Nanobody designs against a bacterial CopY family transcriptional regulator

Target: MPRKKATMLTNAEHRIMEVIWARGSATVADVVEALHGKDAYTTILTLIRILKAKGYLSSRKEGRAYVFTPRVDRQTVARTAAHQLLSKFFAGSPSELVLSFLRDEELTTEELDQIKEKIFNSERVDP

Starting nanobody: QVQLQESGGGLVQPGGSLRLSCAASGTEFSTNLMGWYRQAPGKERELVASIFNDGDTIYAESVEGRFTISRDNVKNTLYLQMNSLKPEDTAMYYCRDDMRESWGQGTQVTVSS

Predicted starting complex, target first:
């Protein structure tokens, strides 16, 4: 678990992590290419160094390039972000988050049916 | 804002060496991420070398093998040892605490015959 990760990833940091999680590992050039060159190499390098300093990435030298690998899996980061959201806006209550989507009609009938099916198909040995 | 002070720049011939120092004032160095950057005339500022809290380093390809970043936590000082200097290394060199986003004032390095 990365130290000093109480703050959420910025949008730019998250885009980089998504690339690296999807590939398993990446060089700076790999990330630049995957993001279709929208950001300069130096910008991507800076963000990757910050992610490494925050504990999200490790690095190793392979030949003349540095290769970066996630230290924290995507699901763990997602759960941490979800808990921060719940704590800030929903009194720590997952049910209040779900109800907010239902109250605002942000779920289509199809999406609601899919959620019901996933709940029904889950193992219910642990109430 | 001015918590970092670079020194050690100067005029040197190609193939020569210089050692840059960056003293942090106030509290200790950030233990997270420190770096040396440089800016040549008419060019954007670029990263030269990084040192992380665990001692890992990352170097720009153009300086790898020639430059060494290090720090002395007792003296609260960041160093850049520059060997085998080339004219293209001519630039203003800046120390930065990347996590605090603090810059030094810079020290000029000129490599000329």
């Amino acid at each position: 678990m990365p130290r000093k990760k109480a703050t959420m990833l910025t949008n730019a940091e998250h885009r980089i992590m998504e690339v690296i999680w999807a590939r398993g590992s990446a060089t700076v050039a790999d990330v630049v290419e995957a993001l279709h060159g929208k950001d300069a190499y130096t910008t991507i390098l800076t963000l990757i160094r910050i992610l490494k300093a925050k504990g999200y990435l490790s690095s190793r030298k392979e030949g003349r390039a540095y290769v970066f690998t996630p230290r924290v899996d995507r699901q763990t980061v997602a759960r941490t972000a979800a808990h921060q959201l719940l704590s800030k806006f929903f009194a720590g209550s997952p049910s209040e988050l779900v109800l907010s989507f239902l109250r605002d009609e942000e779920l289509t009938t199809e999406e609601l049916d899919q959620i019901k099916e996933k709940i029904f198909n889950s193992e219910r040995v642990d109430p | 804002q001015v918590q970092l002070q670079e020194s050690g720049g100067g005029l040197v011939q190609p193939g020569g060496s210089l050692r840059l120092s960056c003293a942090a004032s106030g509290t200790e160095f950030s233990t997270n991420l420190m770096g040396w950057y440089r800016q040549a005339p008419g060019k954007e500022r670029e990263l030269v070398a990084s040192i992380f809290n665990d001692g890992d380093t990352i170097y720009a390809e153009s300086v790898e093998g020639r430059f060494t970043i290090s720090r002395d936590n007792v003296k609260n000082t960041l160093y850049l040892q520059m060997n085998s200097l080339k004219p293209e290394d001519t630039a203003m060199y800046y120390c930065r605490d990347d996590m605090r986003e603090s810059w030094g004032q810079g020290t000029q390095v000129t490599v000329s015959s």

The site is a helical stretch of the target from Leu45 to Lys54, together with strand residues Ser59, Lys61, Tyr66 and Phe68 and loop residue Arg64. Target Arg49 hydrogen bonds to binder Tyr37 and Ser50 and forms a salt bridge with binder Asp98. Binder Leu33, Leu47 and Phe52 lie against the helix, CDR2 reaches the strands, and framework Glu61 and Glu64 pair with target Arg64 and Lys61, respectively.

Every structure and every verdict on binding here is computed, not measured. Numbering runs sequentially along each chain, not by an antibody scheme. Each design is built on and compared with the template, the best sequence so far.

F52I+I58T edits two CDR2 residues: Phe52, which covers target Arg49, Lys52 and Ala53, and Ile58, which rests against target Tyr66 and Phe68. The pair is predicted to be very damaging, and no reliable pose emerges. Both replacements are smaller, so lost hydrophobic contact is a plausible cause.

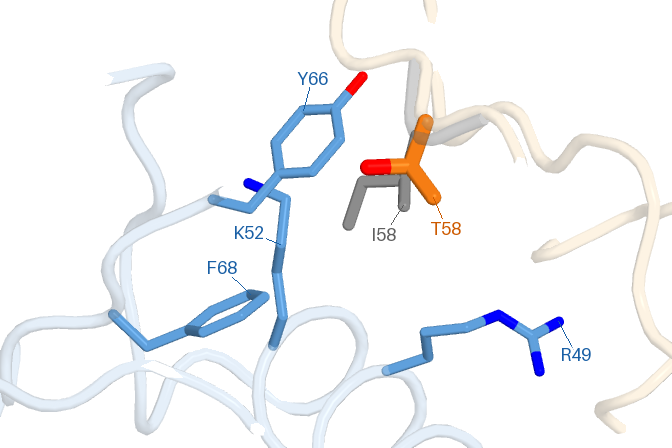
I58T overlaid on the template's pose, with the old side chain gray, the new one orange, and target Arg49, Lys52, Tyr66 and Phe68 blue. Dashes in these pictures mark polar contacts in a single prediction; some don't hold up in repeat predictions, and the text doesn't count them.

Y59F+D98N changes CDR2 Tyr59, whose backbone hydrogen bonds to target Tyr66, and CDR3 Asp98, the partner of target Arg49. The modelled interaction gets much weaker, with no dependable placement. Phenylalanine can make the same backbone bond, so suspicion falls on the lost charge at 98.

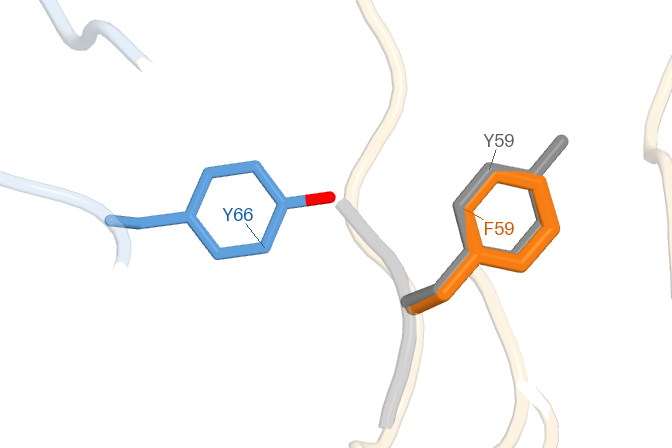
Y59F overlaid on the template's pose beside target Tyr66.

S50E+D54N+D56V+I58H stays within CDR2. Ser50 bonds to target Arg49, Asp54 has no steady partner, Asp56 pairs with target Lys52, and Ile58 meets the target's aromatic rings. This is expected to be a far weaker binder, and its position is unresolved. Crowding at 50, a lost salt bridge and added polarity at 58 could each contribute.

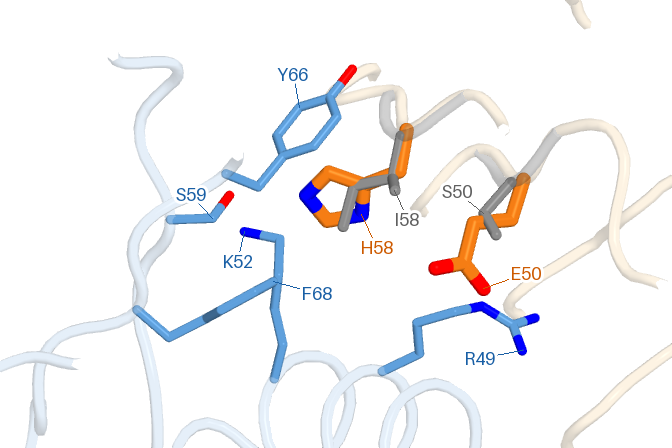
I58H and S50E overlaid on the template's pose near target Arg49, Lys52, Tyr66 and Phe68.

N32L+L33S+S50H+D98S replaces CDR1 Asn32, which grazes target Ala53, and Leu33, which spans target Arg49, Ile50 and Ala53, plus the arginine's partners Ser50 and Asp98. The predicted damage is severe, leaving no trustworthy complex. Probably too much of the arginine's surroundings changes at once.

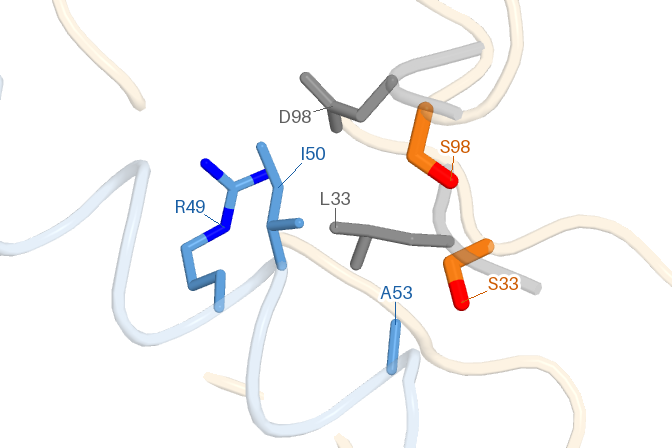
L33S and D98S overlaid on the template's pose at target Arg49, Ile50 and Ala53.

N32E+F52E puts acids in place of the peripheral Asn32 and of Phe52, the ring over the target helix. The modelled interaction gets weaker. Glu32 finds no steady partner, while Glu52 forms a salt bridge with target Lys52 and touches target Ala53 but loses target Arg49. The new charge pair apparently cannot replace the ring's broad contact.

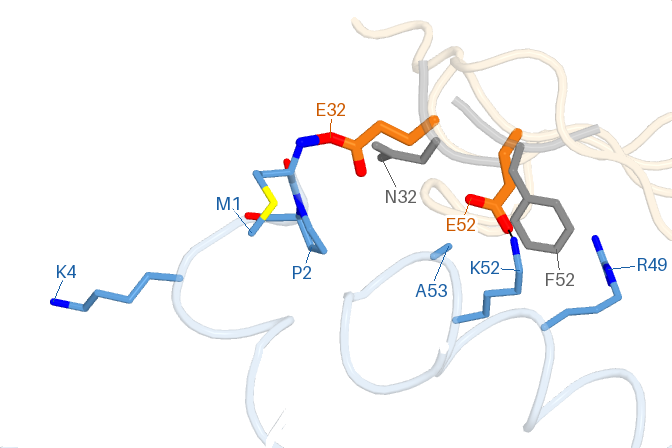
F52E and N32E with nearby target residues, including Arg49, Lys52 and Ala53.

L33N+I58N swaps Leu33 on the target helix and Ile58 on the target strands for asparagine. A much weaker binder is expected, and the model cannot settle on a pose. Amides are costly to bury without hydrogen bond partners, which may matter at either spot.

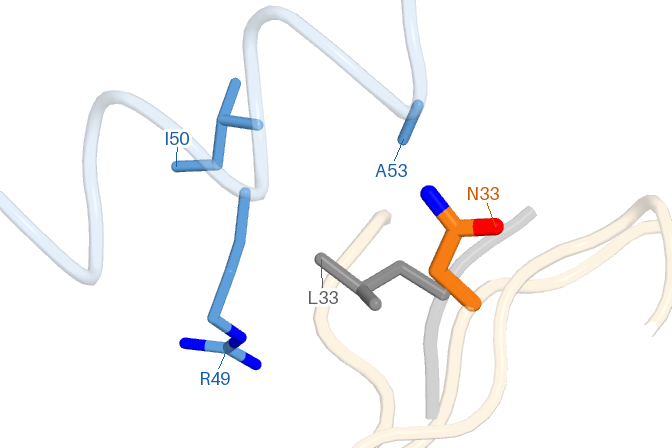
L33N overlaid on the template's pose at target Arg49, Ile50 and Ala53.

I58M+R100K changes Ile58, against target Tyr66 and Phe68, and CDR3 Arg100, which has no steady contact. The pair is predicted to be advantageous and becomes the template. Met58 keeps both rings and also reaches target Lys52, while binder Asn53 gains a hydrogen bond to the backbone of target Ala53. Lys100 stays clear of the target, so the longer, flexible methionine is the likelier cause, though it is not tested alone.

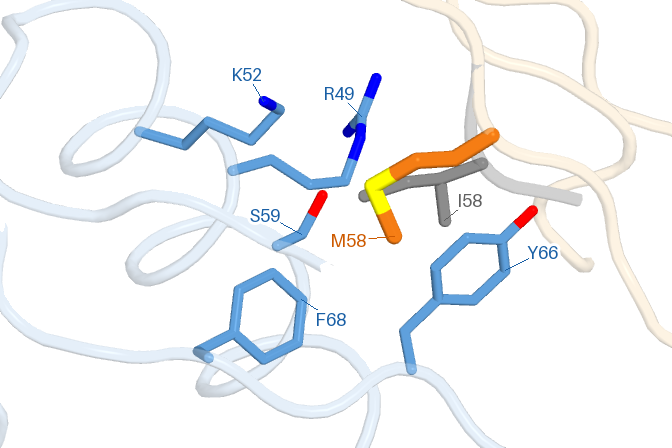
I58M among target Arg49, Lys52, Ser59, Tyr66 and Phe68.

E28D+S30E+M58D+D98E alters two CDR1 residues without steady contacts, Met58 on the target's rings, and Asp98 at target Arg49. The modelled interaction gets far weaker and yields no credible pose. A short, charged aspartate facing aromatic rings is the most obvious mismatch.

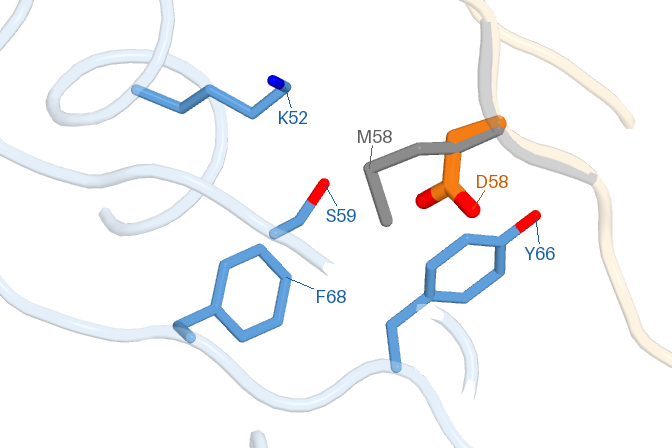
M58D overlaid on the template's pose near target Lys52, Ser59, Tyr66 and Phe68.

S50L+D56G+T57H+D98N changes Ser50 and Asp98 at target Arg49, Asp56 at target Lys52, and Thr57, which brushes target Tyr66. The set is predicted to be highly damaging, with the docking left uncertain. None of the replacements is acidic and leucine offers no side-chain hydrogen bond, so both basic target residues probably lose partners.

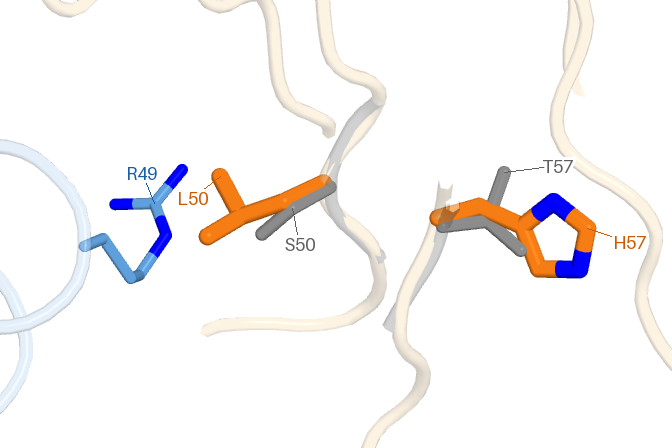
S50L and T57H overlaid on the template's pose, with target Arg49.

E28I+N32S edits two CDR1 residues that make no steady contact in the template. The pair is predicted to be tolerated, with essentially no change, and the template stays. Neither new residue engages the target, suggesting some freedom in this part of the loop.

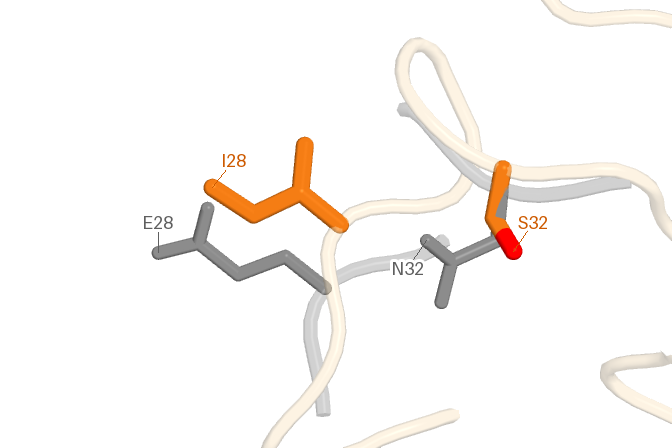
N32S and E28I, with no target residue close enough to draw.

F29V+T31E+N32S+D98E combines three CDR1 positions lacking steady contacts with Asp98, the acid at target Arg49. The modelled interaction gets stronger, and this becomes the template. Glu98 keeps the salt bridge and adds close contact with the arginine, while the CDR1 replacements remain unengaged. The extra methylene may improve the fit, although an indirect CDR1 effect is possible. D98E also appeared alongside M58D, so it evidently cannot offset every other edit.

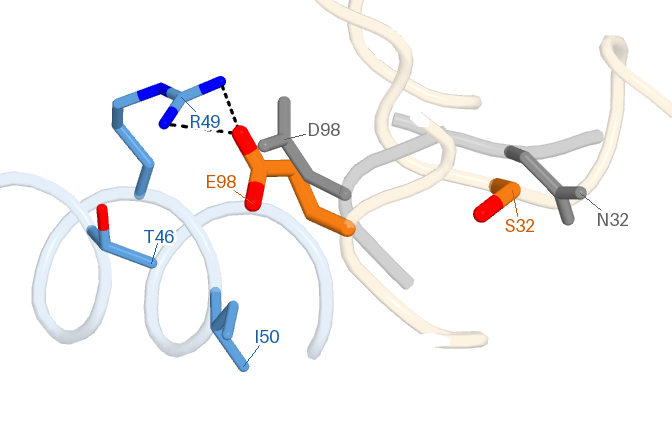
D98E and N32S, with target Thr46, Arg49 and Ile50.

N53S+M58E replaces Asn53, bonded to the backbone of target Ala53, and Met58, which now touches just target Tyr66 and Phe68. It is expected to be a weaker binder. Ser53 loses the bond. Glu58 pairs with target Lys52, hydrogen bonds to target Ser59 and keeps Tyr66, but gives up Phe68, and binder Asp56 loses its close fit against the lysine. The new polar contacts seem not to repay these losses.

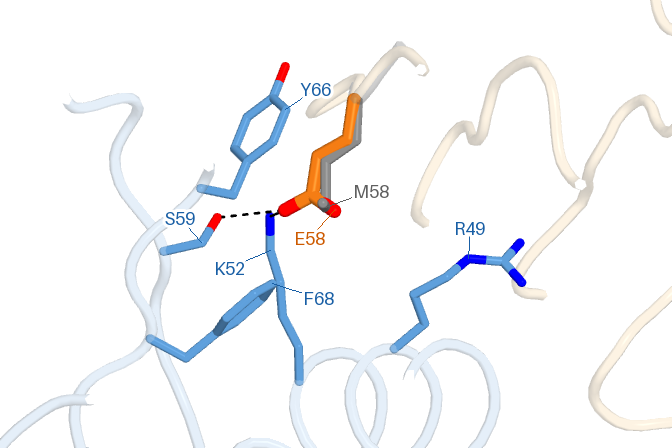
M58E among target Lys52, Ser59, Tyr66 and Phe68.

L33M+S50E+N53I+Y59W changes Leu33 on the helix and the residues that hydrogen bond to target Arg49, Ala53 and Tyr66, respectively. Predicted binding weakens sharply, and the pose is in doubt. Glutamate could complement the arginine, but both designs carrying S50E fare badly, perhaps because there is little room at 50.

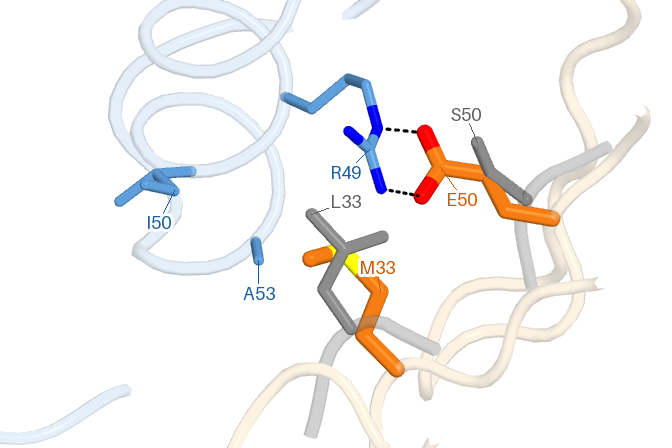
L33M and S50E near target Arg49, Ile50 and Ala53.

L33S+N53Y shrinks Leu33 and enlarges Asn53, both in contact with target Ala53. The modelled interaction gets much weaker, and the nanobody shifts. Ser33 touches Ala53 and bonds to its backbone, while Tyr53 reaches target Arg3, Gly55 and Arg71. Binder Met58 and Tyr59 now meet target Arg49, but binder Tyr37 and Ser50 lose their bonds to it, and binder Leu47 leaves target Leu45. The original arrangement around the arginine appears to be worth more than the new contacts.

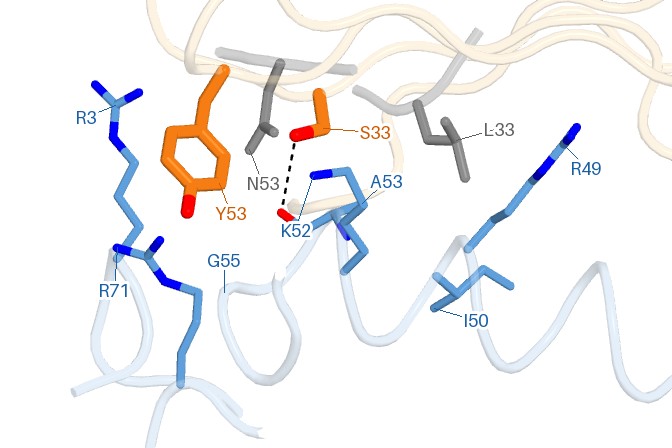
N53Y and L33S with target residues including Arg3, Arg49, Ala53, Gly55 and Arg71.

N53Q+M58N lengthens the amide bonded to target Ala53 and replaces the methionine on target Tyr66 and Phe68. This is predicted to be heavily damaging, and no convincing complex forms. As with the earlier asparagine at 58, a short polar group probably suits the rings poorly, and glutamine may overshoot the backbone bond.

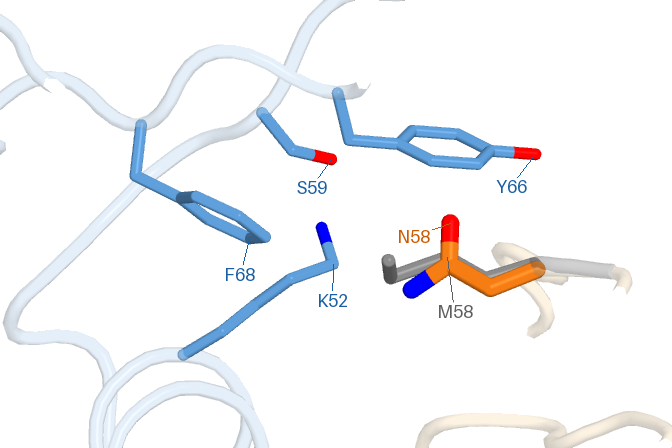
M58N overlaid on the template's pose near target Lys52, Tyr66 and Phe68.

F52Y+M58W enlarges Phe52 on the target helix and Met58 on the target strands. A far weaker binder is expected, with no secure pose. Both replacements offer aromatic surface, so crowding is a reasonable guess, but their effects cannot be separated.

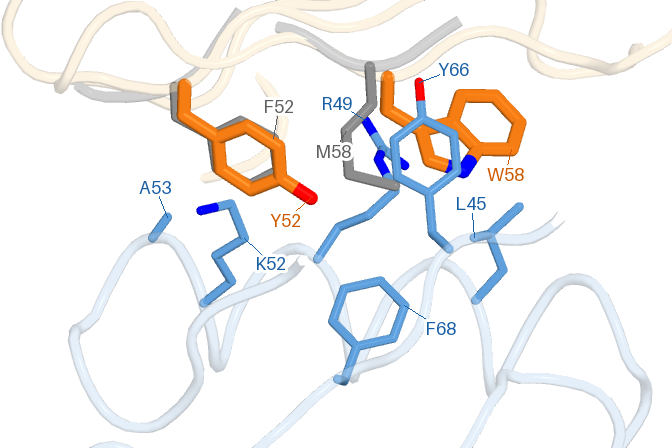
F52Y and M58W with target residues including Arg49, Lys52, Tyr66 and Phe68.

G35D+F52A edits CDR1 Gly35, at the edge of contact with target Arg49, and Phe52, which covers that arginine. The modelled interaction gets much weaker. Neither new residue holds a steady contact. Binder Asp54 gains a salt bridge to target Lys52 and binder Met58 meets the arginine, but binder Tyr37 and Tyr59 lose their hydrogen bonds and binder Leu33 leaves target Ala53. Removing the ring, or inserting an acid at 35, seems to unsettle the wider interface.

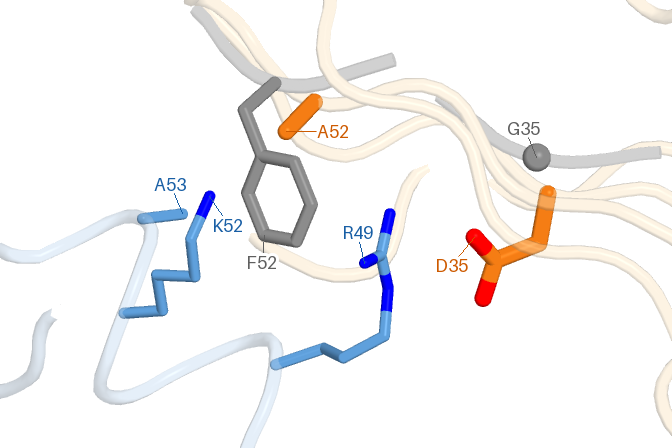
F52A and G35D near target Arg49, Lys52 and Ala53.

L33N+S50N+F52P+E98W replaces four residues that all touch target Arg49. The prediction is a large loss, without a reliable binding mode. The arginine's hydrophobic cover and acidic partner go together, which probably explains it.

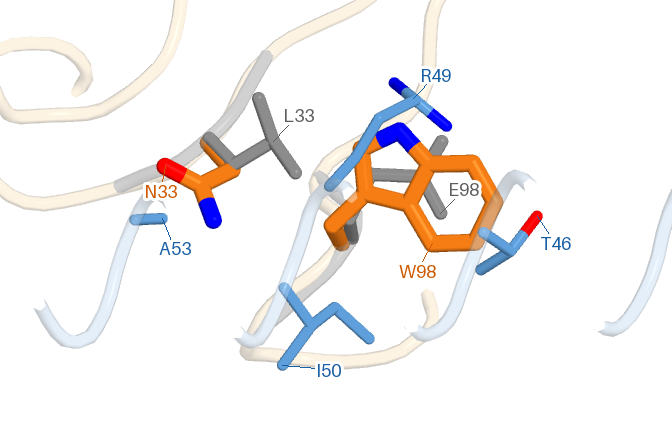
E98W and L33N overlaid on the template's pose at target Thr46, Arg49, Ile50 and Ala53.

L33Q+F52P changes the leucine and phenylalanine that flank target Arg49 and Ala53. It is expected to bind far more weakly, and its placement is uncertain. Keeping Ser50 and Glu98 is apparently not enough, though proline may also distort the CDR2 backbone.

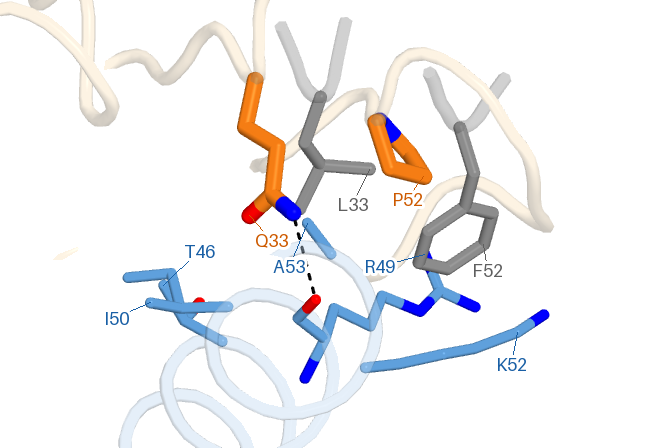
L33Q and F52P near target Arg49, Ile50, Lys52 and Ala53.

The best design overall is the template carrying F29V+T31E+N32S+I58M+D98E+R100K. It is predicted to be a much stronger binder than the start, with a confidently modelled interface in which CDR3 Met99 also touches target Ala53.

Final nanobody: QVQLQESGGGLVQPGGSLRLSCAASGTEVSESLMGWYRQAPGKERELVASIFNDGDTMYAESVEGRFTISRDNVKNTLYLQMNSLKPEDTAMYYCRDEMKESWGQGTQVTVSS

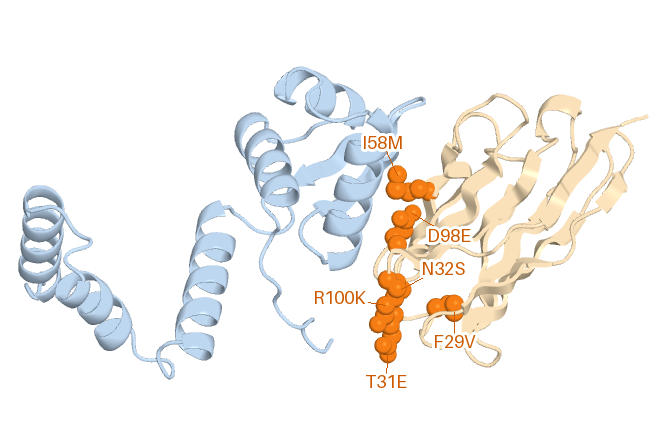
The final complex, with the target pale blue, the binder pale orange and side chains that differ from the start as orange spheres.

The predictions favor a binder built around target Arg49, with Leu33, Leu47 and Phe52 as hydrophobic cover, Tyr37 and a small Ser50 as hydrogen bond partners, and an acid at 98, preferably glutamate. Against target Tyr66 and Phe68 they favor a medium-sized hydrophobic residue at 58, with methionine in the best design. That design also retains Asn53 on the backbone of target Ala53, Asp56 at target Lys52, and the backbone bond from Tyr59 to target Tyr66. The framework salt bridges from Glu61 and Glu64 persist but are never edited. Binder positions 28 to 32 and 100 look the most open to variation.

The predictions disfavor polar replacements at 33 and 58, tryptophan at 58, larger residues at 50, neutral ones at 98, and every substitute tried for Phe52. Because edits always come in groups, these preferences are inferences. In particular, designs that trade hydrophobic contact for a new salt bridge to target Lys52 are all predicted to be weaker.